Substitutions in a nanobody directed at a cold-shock protein

A surface that mixes exposed aromatic rings with charged loops poses a chemical problem: a binder must cover the rings without stranding the polar groups beside them. The target, a cold-shock protein from an unclassified Bradyrhizobium, presents such a site, with phenylalanines on its strands and arginines and acidic residues nearby. All structures and binding outcomes here are computed predictions, and none is an experimental measurement.

Target sequence: MPIARVTFVNQNRGFGFLRPESERDADLFFPVSNVVTDFDSIEVGDRVDYETLHDDRKPVGRQSKAVAVRVIGR

Starting nanobody: QVQLQESGGGLVQAGGSLRLTCALSERNSLIREVGWFRQPPGKEREFVASLRLLDDSTHYTDSVKGRFTISRDNAENTLYLQMNSLKTEDTAVYYCAASKRVYVTDPSEYDYWGQGTQVTVSS

Predicted starting complex, target first:
């Protein structure tokens, strides 16, 4: 499972960004509804594992998002 | 690799306008944010404006708010900086840059850089 840190969360609009540990990978958008752990809320600085969902039909820069986001540490 | 090329710089009188253009040589699915930096004479490179590709949201340094506008074309291969009400302190080499990261304003957080275009604002 790829590993990332949460770098941004907008709780009012329900989304965030992950920064993958691999420097080859770009920051990855996630809706907070894709967080699957039982924690009260996802926070900036959380360490997560995740899966990537890709959709070629979307414009470049919007084709990927994180799914099954699980907090594995703080 | 992604290459960026700026154009549109030159000499302009204070109060005037310029439009800078940045062409990206190829589409890259890893780019998340694009922006403009500038390097005034004898100073370090500084942030001017950025645009996030996810939603076209923008961010500007305080000294250019209301005067400069960052935008892009629908093909996502061209970035613009419209510079109005230019002042002598806007004199700098302007750089187009792109990042795999979002919400970034430090030059070290940008992965791809153009060669720069000179903007000179005379009184």
């Amino acid at each position: 499972m790829p590993i990332a840190r949460v770098t941004f969360v907008n709780q009012n609009r329900g989304f965030g960004f992950l920064r993958p540990e691999s420097e080859r990978d770009a920051d990855l958008f996630f809706p907070v509804s894709n967080v699957v752990t039982d924690f009260d809320s996802i926070e900036v600085g959380d360490r997560v594992d995740y899966e990537t969902l890709h959709d070629d039909r979307k414009p470049v820069g919007r084709q990927s998002k994180a799914v099954a986001v699980r907090v594995i540490g703080r | 690799q992604v290459q960026l090329q700026e154009s549109g710089g030159g000499l302009v009188q204070a109060g005037g306008s310029l439009r800078l253009t940045c062409a990206l040589s190829e589409r890259n699915s890893l780019i998340r944010e694009v922006g403009w930096f500038r390097q005034p004479p004898g100073k370090e490179r500084e942030f001017v404006a950025s645009l996030r590709l996810l939603d076209d949201s923008t961010h500007y340094t305080d000294s250019v708010k209301g005067r400069f506008t960052i935008s892009r074309d629908n093909a996502e291969n061209t970035l613009y900086l419209q510079m109005n009400s230019l002042k002598t302190e806007d004199t700098a080499v302007y750089y187009c840059a792109a990042s795999k990261r979002v919400y970034v304003t430090d030059p070290s957080e940008y992965d791809y850089w153009g060669q720069g275009t000179q903007v000179t604002v005379s009184s």

Numbering runs sequentially along each chain and follows no antibody scheme. Every substitution is in the binder, and each design derives from the running best, initially the starting nanobody.

1. Once Leu30 to Ser and Tyr103 to Phe are made, the binder is predicted to grip the target more tightly than the running best does. In CDR3, Phe103 keeps the tyrosine's contact with target Phe8 and Phe17, suggesting that this nonpolar patch needs no hydroxyl. In CDR1, Ser30 only grazes target Ala26, where leucine packed, while binder Arg52 newly meets target Phe17. Both substitutions are carried forward, their contributions unseparated.

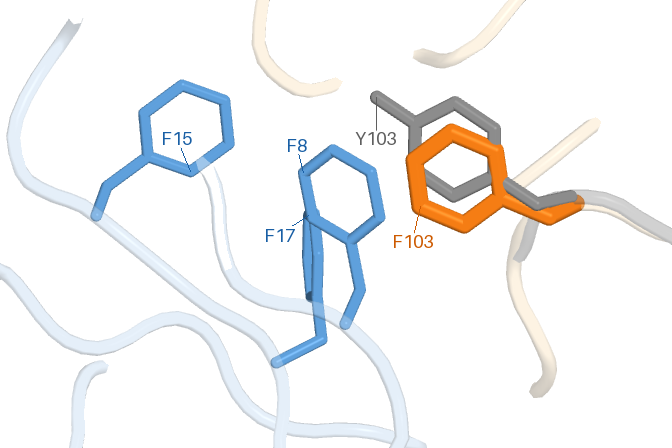
Tyr103 to Phe beside target Phe8, Phe15 and Phe17, with the old side chain gray, the new one orange and target residues blue. Each close-up shows one of several predicted models, with close polar atoms joined by dashes; the text follows the consensus of the predictions, so the two can differ.

2. On this prediction, Asn28 to Tyr with Lys100 to Arg would make binding weaker. Arg100 in CDR3 preserves the lysine's hydrogen bonds to the target backbone at Glu23, Arg24 and Asp27 and adds packing against Arg24. Tyr28 in CDR1 brushes target Val60. These modest gains do not explain the decline, and the pair is set aside.

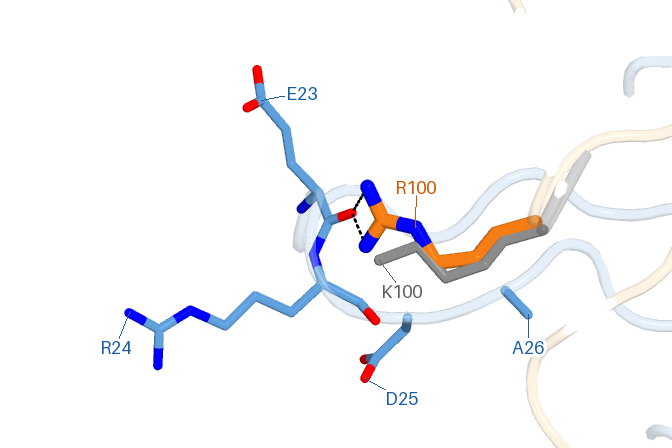
Lys100 to Arg beside target Glu23, Arg24, Asp25 and Ala26.

3. With Arg32 to Phe, Leu53 to Val, Leu54 to Phe and Val102 to Tyr, predicted engagement with the target fades sharply. No reliable pose emerges. The original residues span all three CDRs, and each hydrogen-bonds to target Asp27 or Arg62. Leu54 and Val102 also cover target Phe17, where added rings may not fit, though no single cause can be assigned.

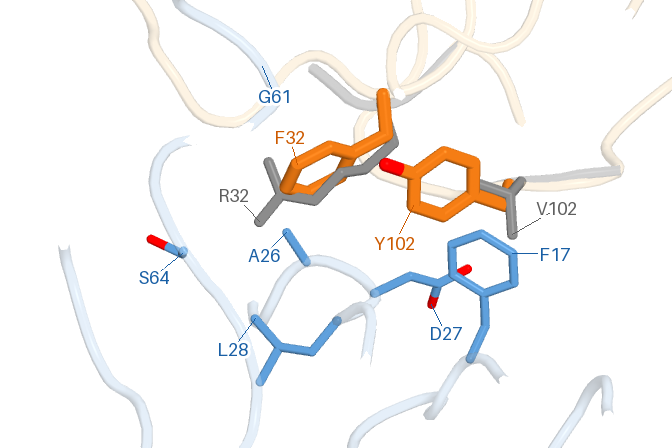
Val102 to Tyr and Arg32 to Phe, with target Phe17, Ala26, Asp27 and Gly61.

4. After Ile31 to Lys and Arg52 to Asp, the binder is expected to grip far more loosely than the running best. Lys31, like isoleucine, scarcely reaches target Gly61. Arg52 in CDR2 lay against target Phe17, which the short aspartate hardly touches, and binder Val102 loses its packing on target Asp27. A carboxylate is plausibly a poor neighbour for an aromatic face.

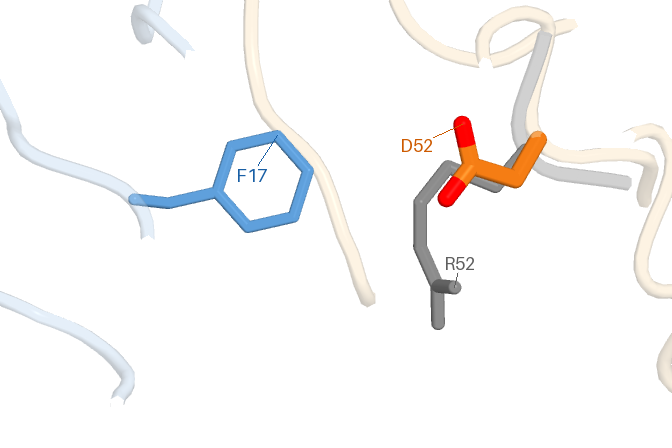
Arg52 to Asp beside target Phe17.

5. Lys100 to Tyr together with Phe103 to Trp would, by prediction, make binding much weaker. The complex cannot be placed with confidence. Tyrosine removes the flexible cation that bonded to the backbone of target Glu23 and Arg24, while tryptophan may be too large for the position over target Phe8 and Phe17.

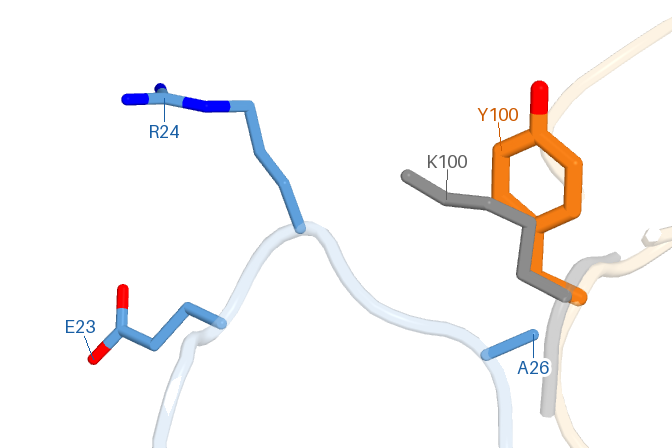
Lys100 to Tyr beside target Glu23, Arg24 and Ala26.

6. For the variant with Ser30 to Phe and Leu53 to Gln, computed engagement falls steeply. Phe30 packs against target Ala26, but Gln53 in CDR2 gives up the leucine's contact with target Gly61, keeping only the main-chain hydrogen bond to Arg62. Leucine's shape may matter here, although the new ring could equally be responsible.

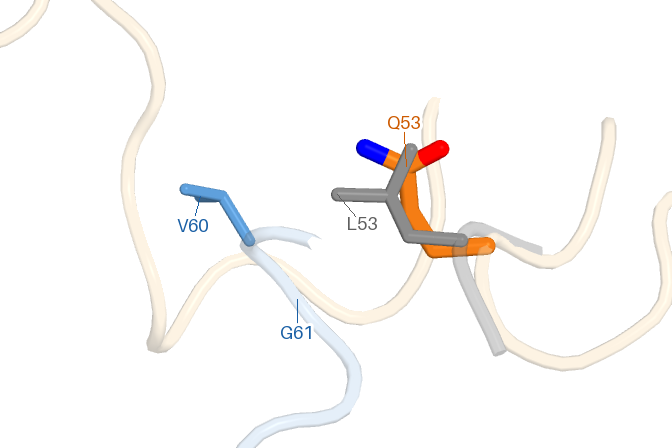
Leu53 to Gln beside target Val60 and Gly61.

7. Once Ser30 to Lys and Arg52 to Leu are made, the modelled grip is tighter than that of the running best. Lys30 packs on target Ala26 and reaches the backbone of Arg24 with a hydrogen bond that serine lacked. Leu52 retains contact with target Phe17, presumably covering the ring without the cost of burying a charge. This design becomes the running best.

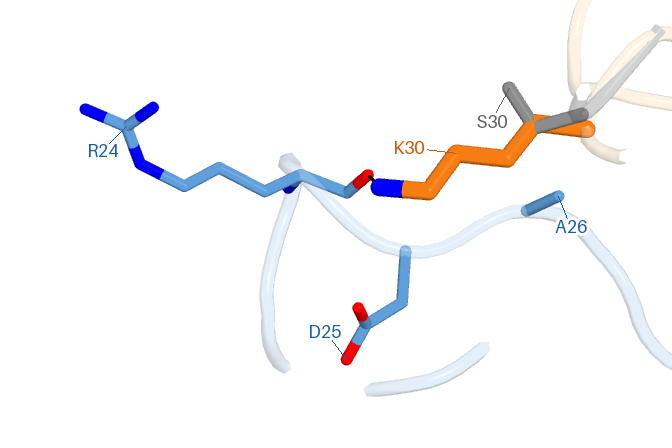
Ser30 to Lys beside target Arg24, Asp25 and Ala26.

8. On this prediction, Asn28 to Tyr, Ile31 to Leu, Val34 to Leu and Lys100 to Arg would make binding stronger. Arg100 bonds to the backbone of target Glu23 and Arg24, which Lys100 no longer does in the preceding best. Tyr28 and Leu31 skim target Val60, and Leu34 makes no lasting contact. All four are carried forward. Since Tyr28 and Arg100 were unfavourable as a pair in design 2, their effect appears to depend on the surrounding residues.

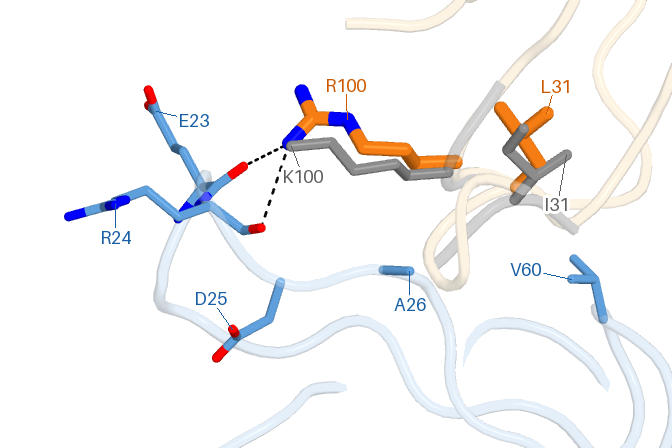
Lys100 to Arg and Ile31 to Leu, with target Glu23, Arg24, Ala26 and Val60.

9. With Tyr28 to Leu and Asp56 to Tyr, predicted engagement fades. Leu28 remains marginal at target Val60. Tyr56 in CDR2 packs against target Arg62, and framework Arg72 no longer lies close to that like charge. These seemingly helpful changes leave the result unexplained, unless removing an acid near Arg62 outweighs them.

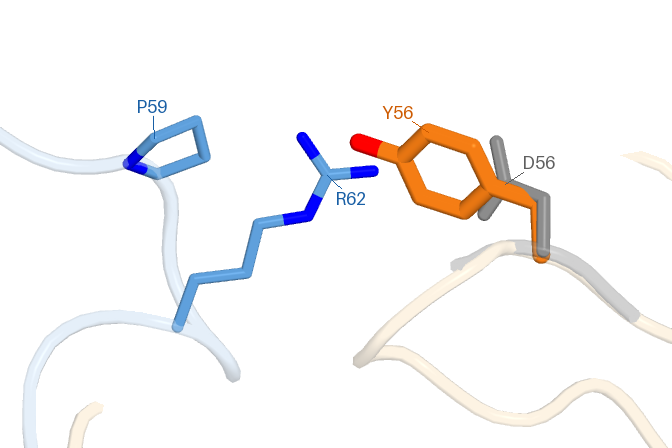
Asp56 to Tyr beside target Pro59 and Arg62.

10. Once Arg32 to Gln and Glu33 to Gln are made, the binder is predicted to hold much more loosely than the running best. Gln32 keeps the hydrogen bond to the backbone of target Asp27 but loses contact with Ala26, and position 33 has no stable contact in either form. Binder Lys30 and Arg100 also lose backbone bonds to target Arg24 and Glu23, respectively, so the pair may unsettle the fit along this loop.

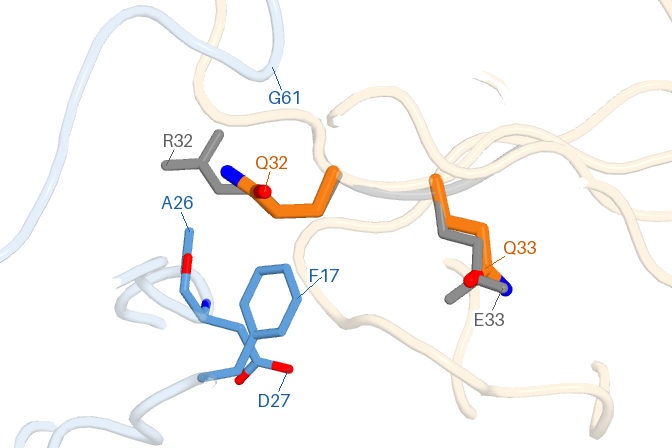
Arg32 to Gln and Glu33 to Gln, with target Phe17, Ala26, Asp27 and Gly61.

11. Tyr28 to Asp, Leu53 to Phe, Asp56 to Pro and Arg101 to Lys would make computed binding far weaker. Lys101 in CDR3 still packs on target Arg19 and Asp27, but lacks arginine's salt bridge to Asp27 and bonds to the backbone of Arg24 instead of Asp25. Binder residues 53 and 54 both lose their bonds to target Arg62, and Asp28 leaves target Val60. The damage is too widespread to attribute.

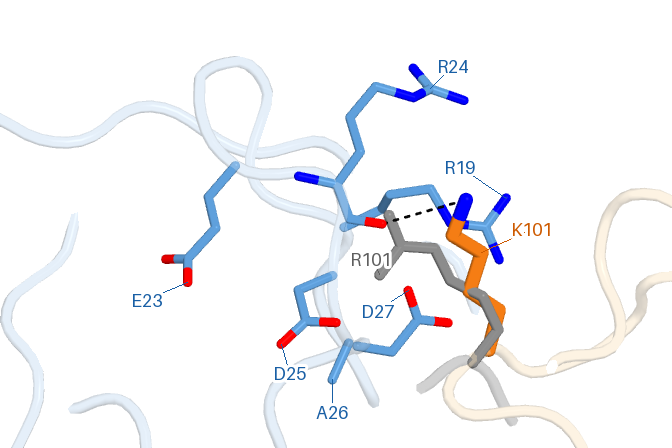
Arg101 to Lys beside target Arg19, Arg24, Asp25 and Asp27.

12. In the variant with Leu53 to Phe and Phe103 to Leu, predicted engagement drops markedly. Phe53 preserves the main-chain bond to target Arg62, whereas Leu103 touches target Phe8 but no longer Phe17. Spanning both rings may require an aromatic side chain, though the extra bulk at 53 could also contribute.

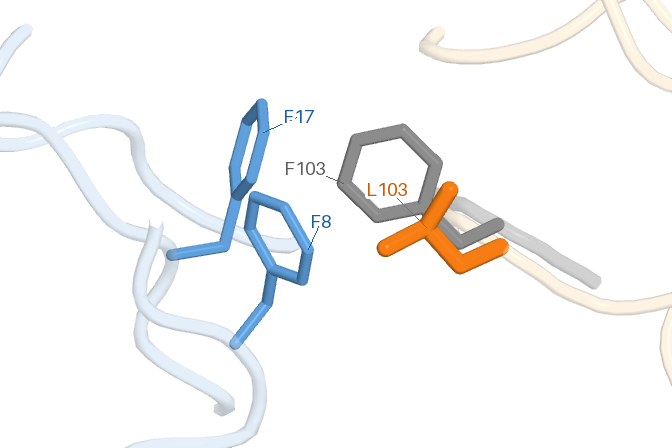
Phe103 to Leu beside target Phe8 and Phe17.

13. After Arg27 to His, Tyr28 to Phe, Lys30 to Arg and Glu109 to Lys, the expected grip is far looser than that of the running best. Arg30 and Phe28 reproduce their predecessors' contacts, while His27 and Lys109 lose slight ones with target Val60 and Arg19, respectively. Charge reversal near Arg19 may be costly, but the contacts hardly account for so large a decline.

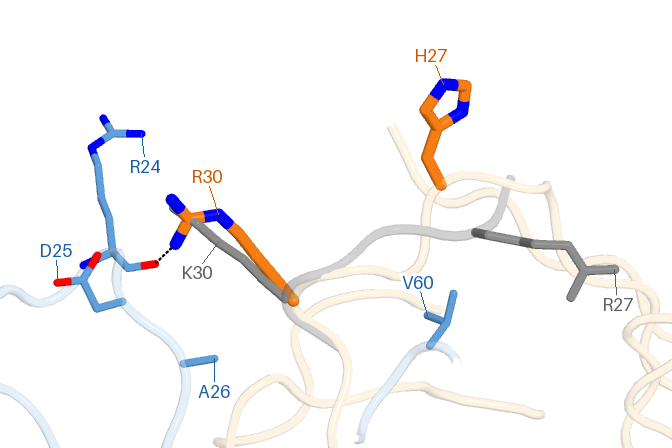
Lys30 to Arg and Arg27 to His, with target Arg24, Asp25, Ala26 and Val60.

14. On this prediction, Arg27 to Gln, Leu31 to Tyr, Asp56 to Ser and Arg101 to Ser would make binding much weaker. Gln27 and Tyr31 now pack on target Val60, while Ser56 loses a faint contact with target Arg62. Ser101 forfeits both the salt bridge to target Asp27 and the bond to the Asp25 backbone, a loss that nonpolar contact at the rim apparently cannot offset.

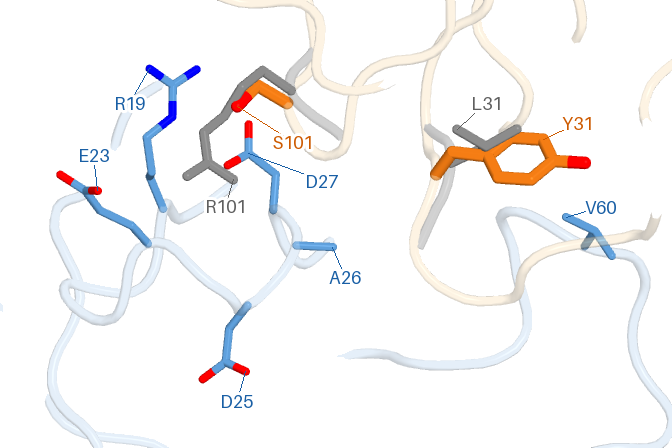
Arg101 to Ser and Leu31 to Tyr, with target Arg19, Asp25, Asp27 and Val60.

15. With Tyr28 to Ser, Lys30 to Leu, Leu31 to Ile and Arg32 to Lys, modelled engagement fades greatly. Ser28 and Ile31 remain peripheral. Leu30 and Lys32 still pack on target Ala26, but the hydrogen bonds to the backbone of Arg24 and Asp27 disappear, as does that from binder Arg100 to target Glu23. Packing alone seems insufficient on this loop.

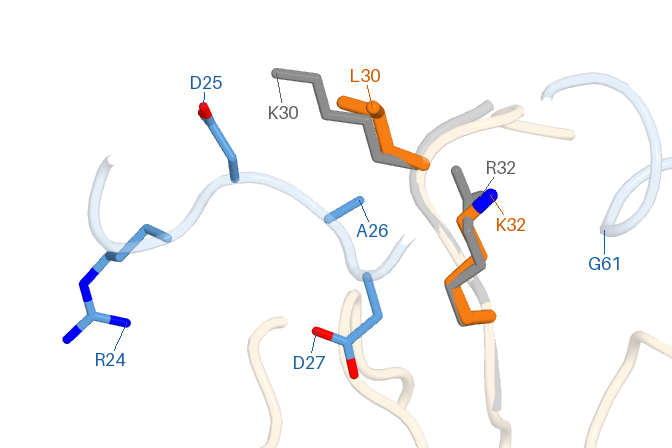
Arg32 to Lys and Lys30 to Leu, with target Arg24, Ala26 and Asp27.

16. Once Asp55 to Asn and Arg101 to Gly are made, the binder is predicted to grip far more loosely than the running best. The pose is too uncertain to give new contacts. Each substitution removes a salt-bridging charge, that of Asp55 in CDR2 with target Arg13 and that of Arg101 with target Asp27, and either loss could be responsible.

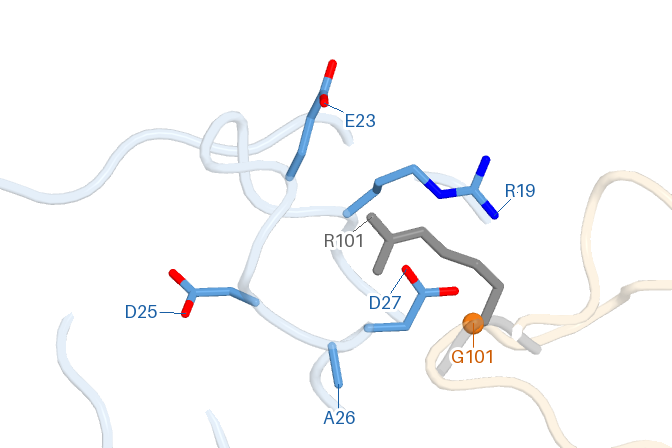
Arg101 to Gly, laid onto the earlier design's pose, with target Arg19, Glu23, Asp25 and Asp27.

Design 8 is the overall best, with a confidently modelled interface and much stronger predicted binding than the start. It carries Tyr28, Lys30, Leu31, Leu34, Leu52, Arg100 and Phe103.

Final nanobody: QVQLQESGGGLVQAGGSLRLTCALSERYSKLRELGWFRQPPGKEREFVASLLLLDDSTHYTDSVKGRFTISRDNAENTLYLQMNSLKTEDTAVYYCAASRRVFVTDPSEYDYWGQGTQVTVSS

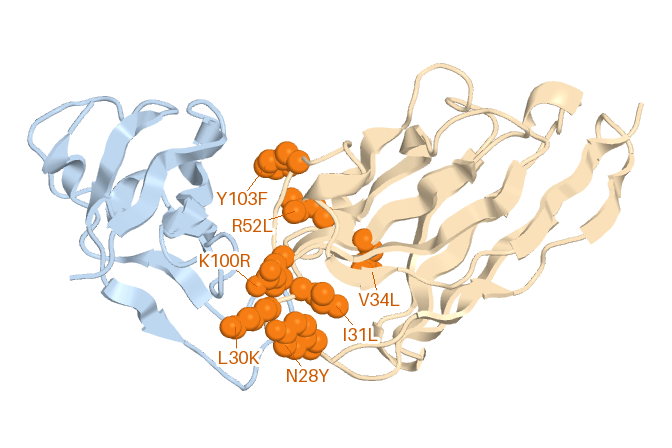
The whole final complex, with the target pale blue, the binder pale orange and side chains that differ from the start as orange spheres.

Because substitutions always come in groups, the preferences of individual positions are inferences. Over target Phe8, Phe17 and Phe29, the predictions favour nonpolar cover of moderate size, supplied by binder Leu52, Leu54, Val102 and Phe103. Along the target loop from Glu23 to Asp27, they favour long, basic hydrogen-bond donors: binder Lys30, Arg32 and Arg100 address the backbone, and Arg101 pairs with Asp27 despite the nearby target Arg19. They also favour retaining binder Leu53, whose main chain joins that of Leu54 in bonding to target Arg62, and binder Asp55 opposite target Arg13.

The predictions argue against an acid at binder position 52, larger rings in the central contacts, and any of the tested replacements for binder Arg32, Leu53 or Arg101, even lysine for arginine. Extra packing at the rim, on target Val60 or Arg62, brings no predicted gain in the combinations examined.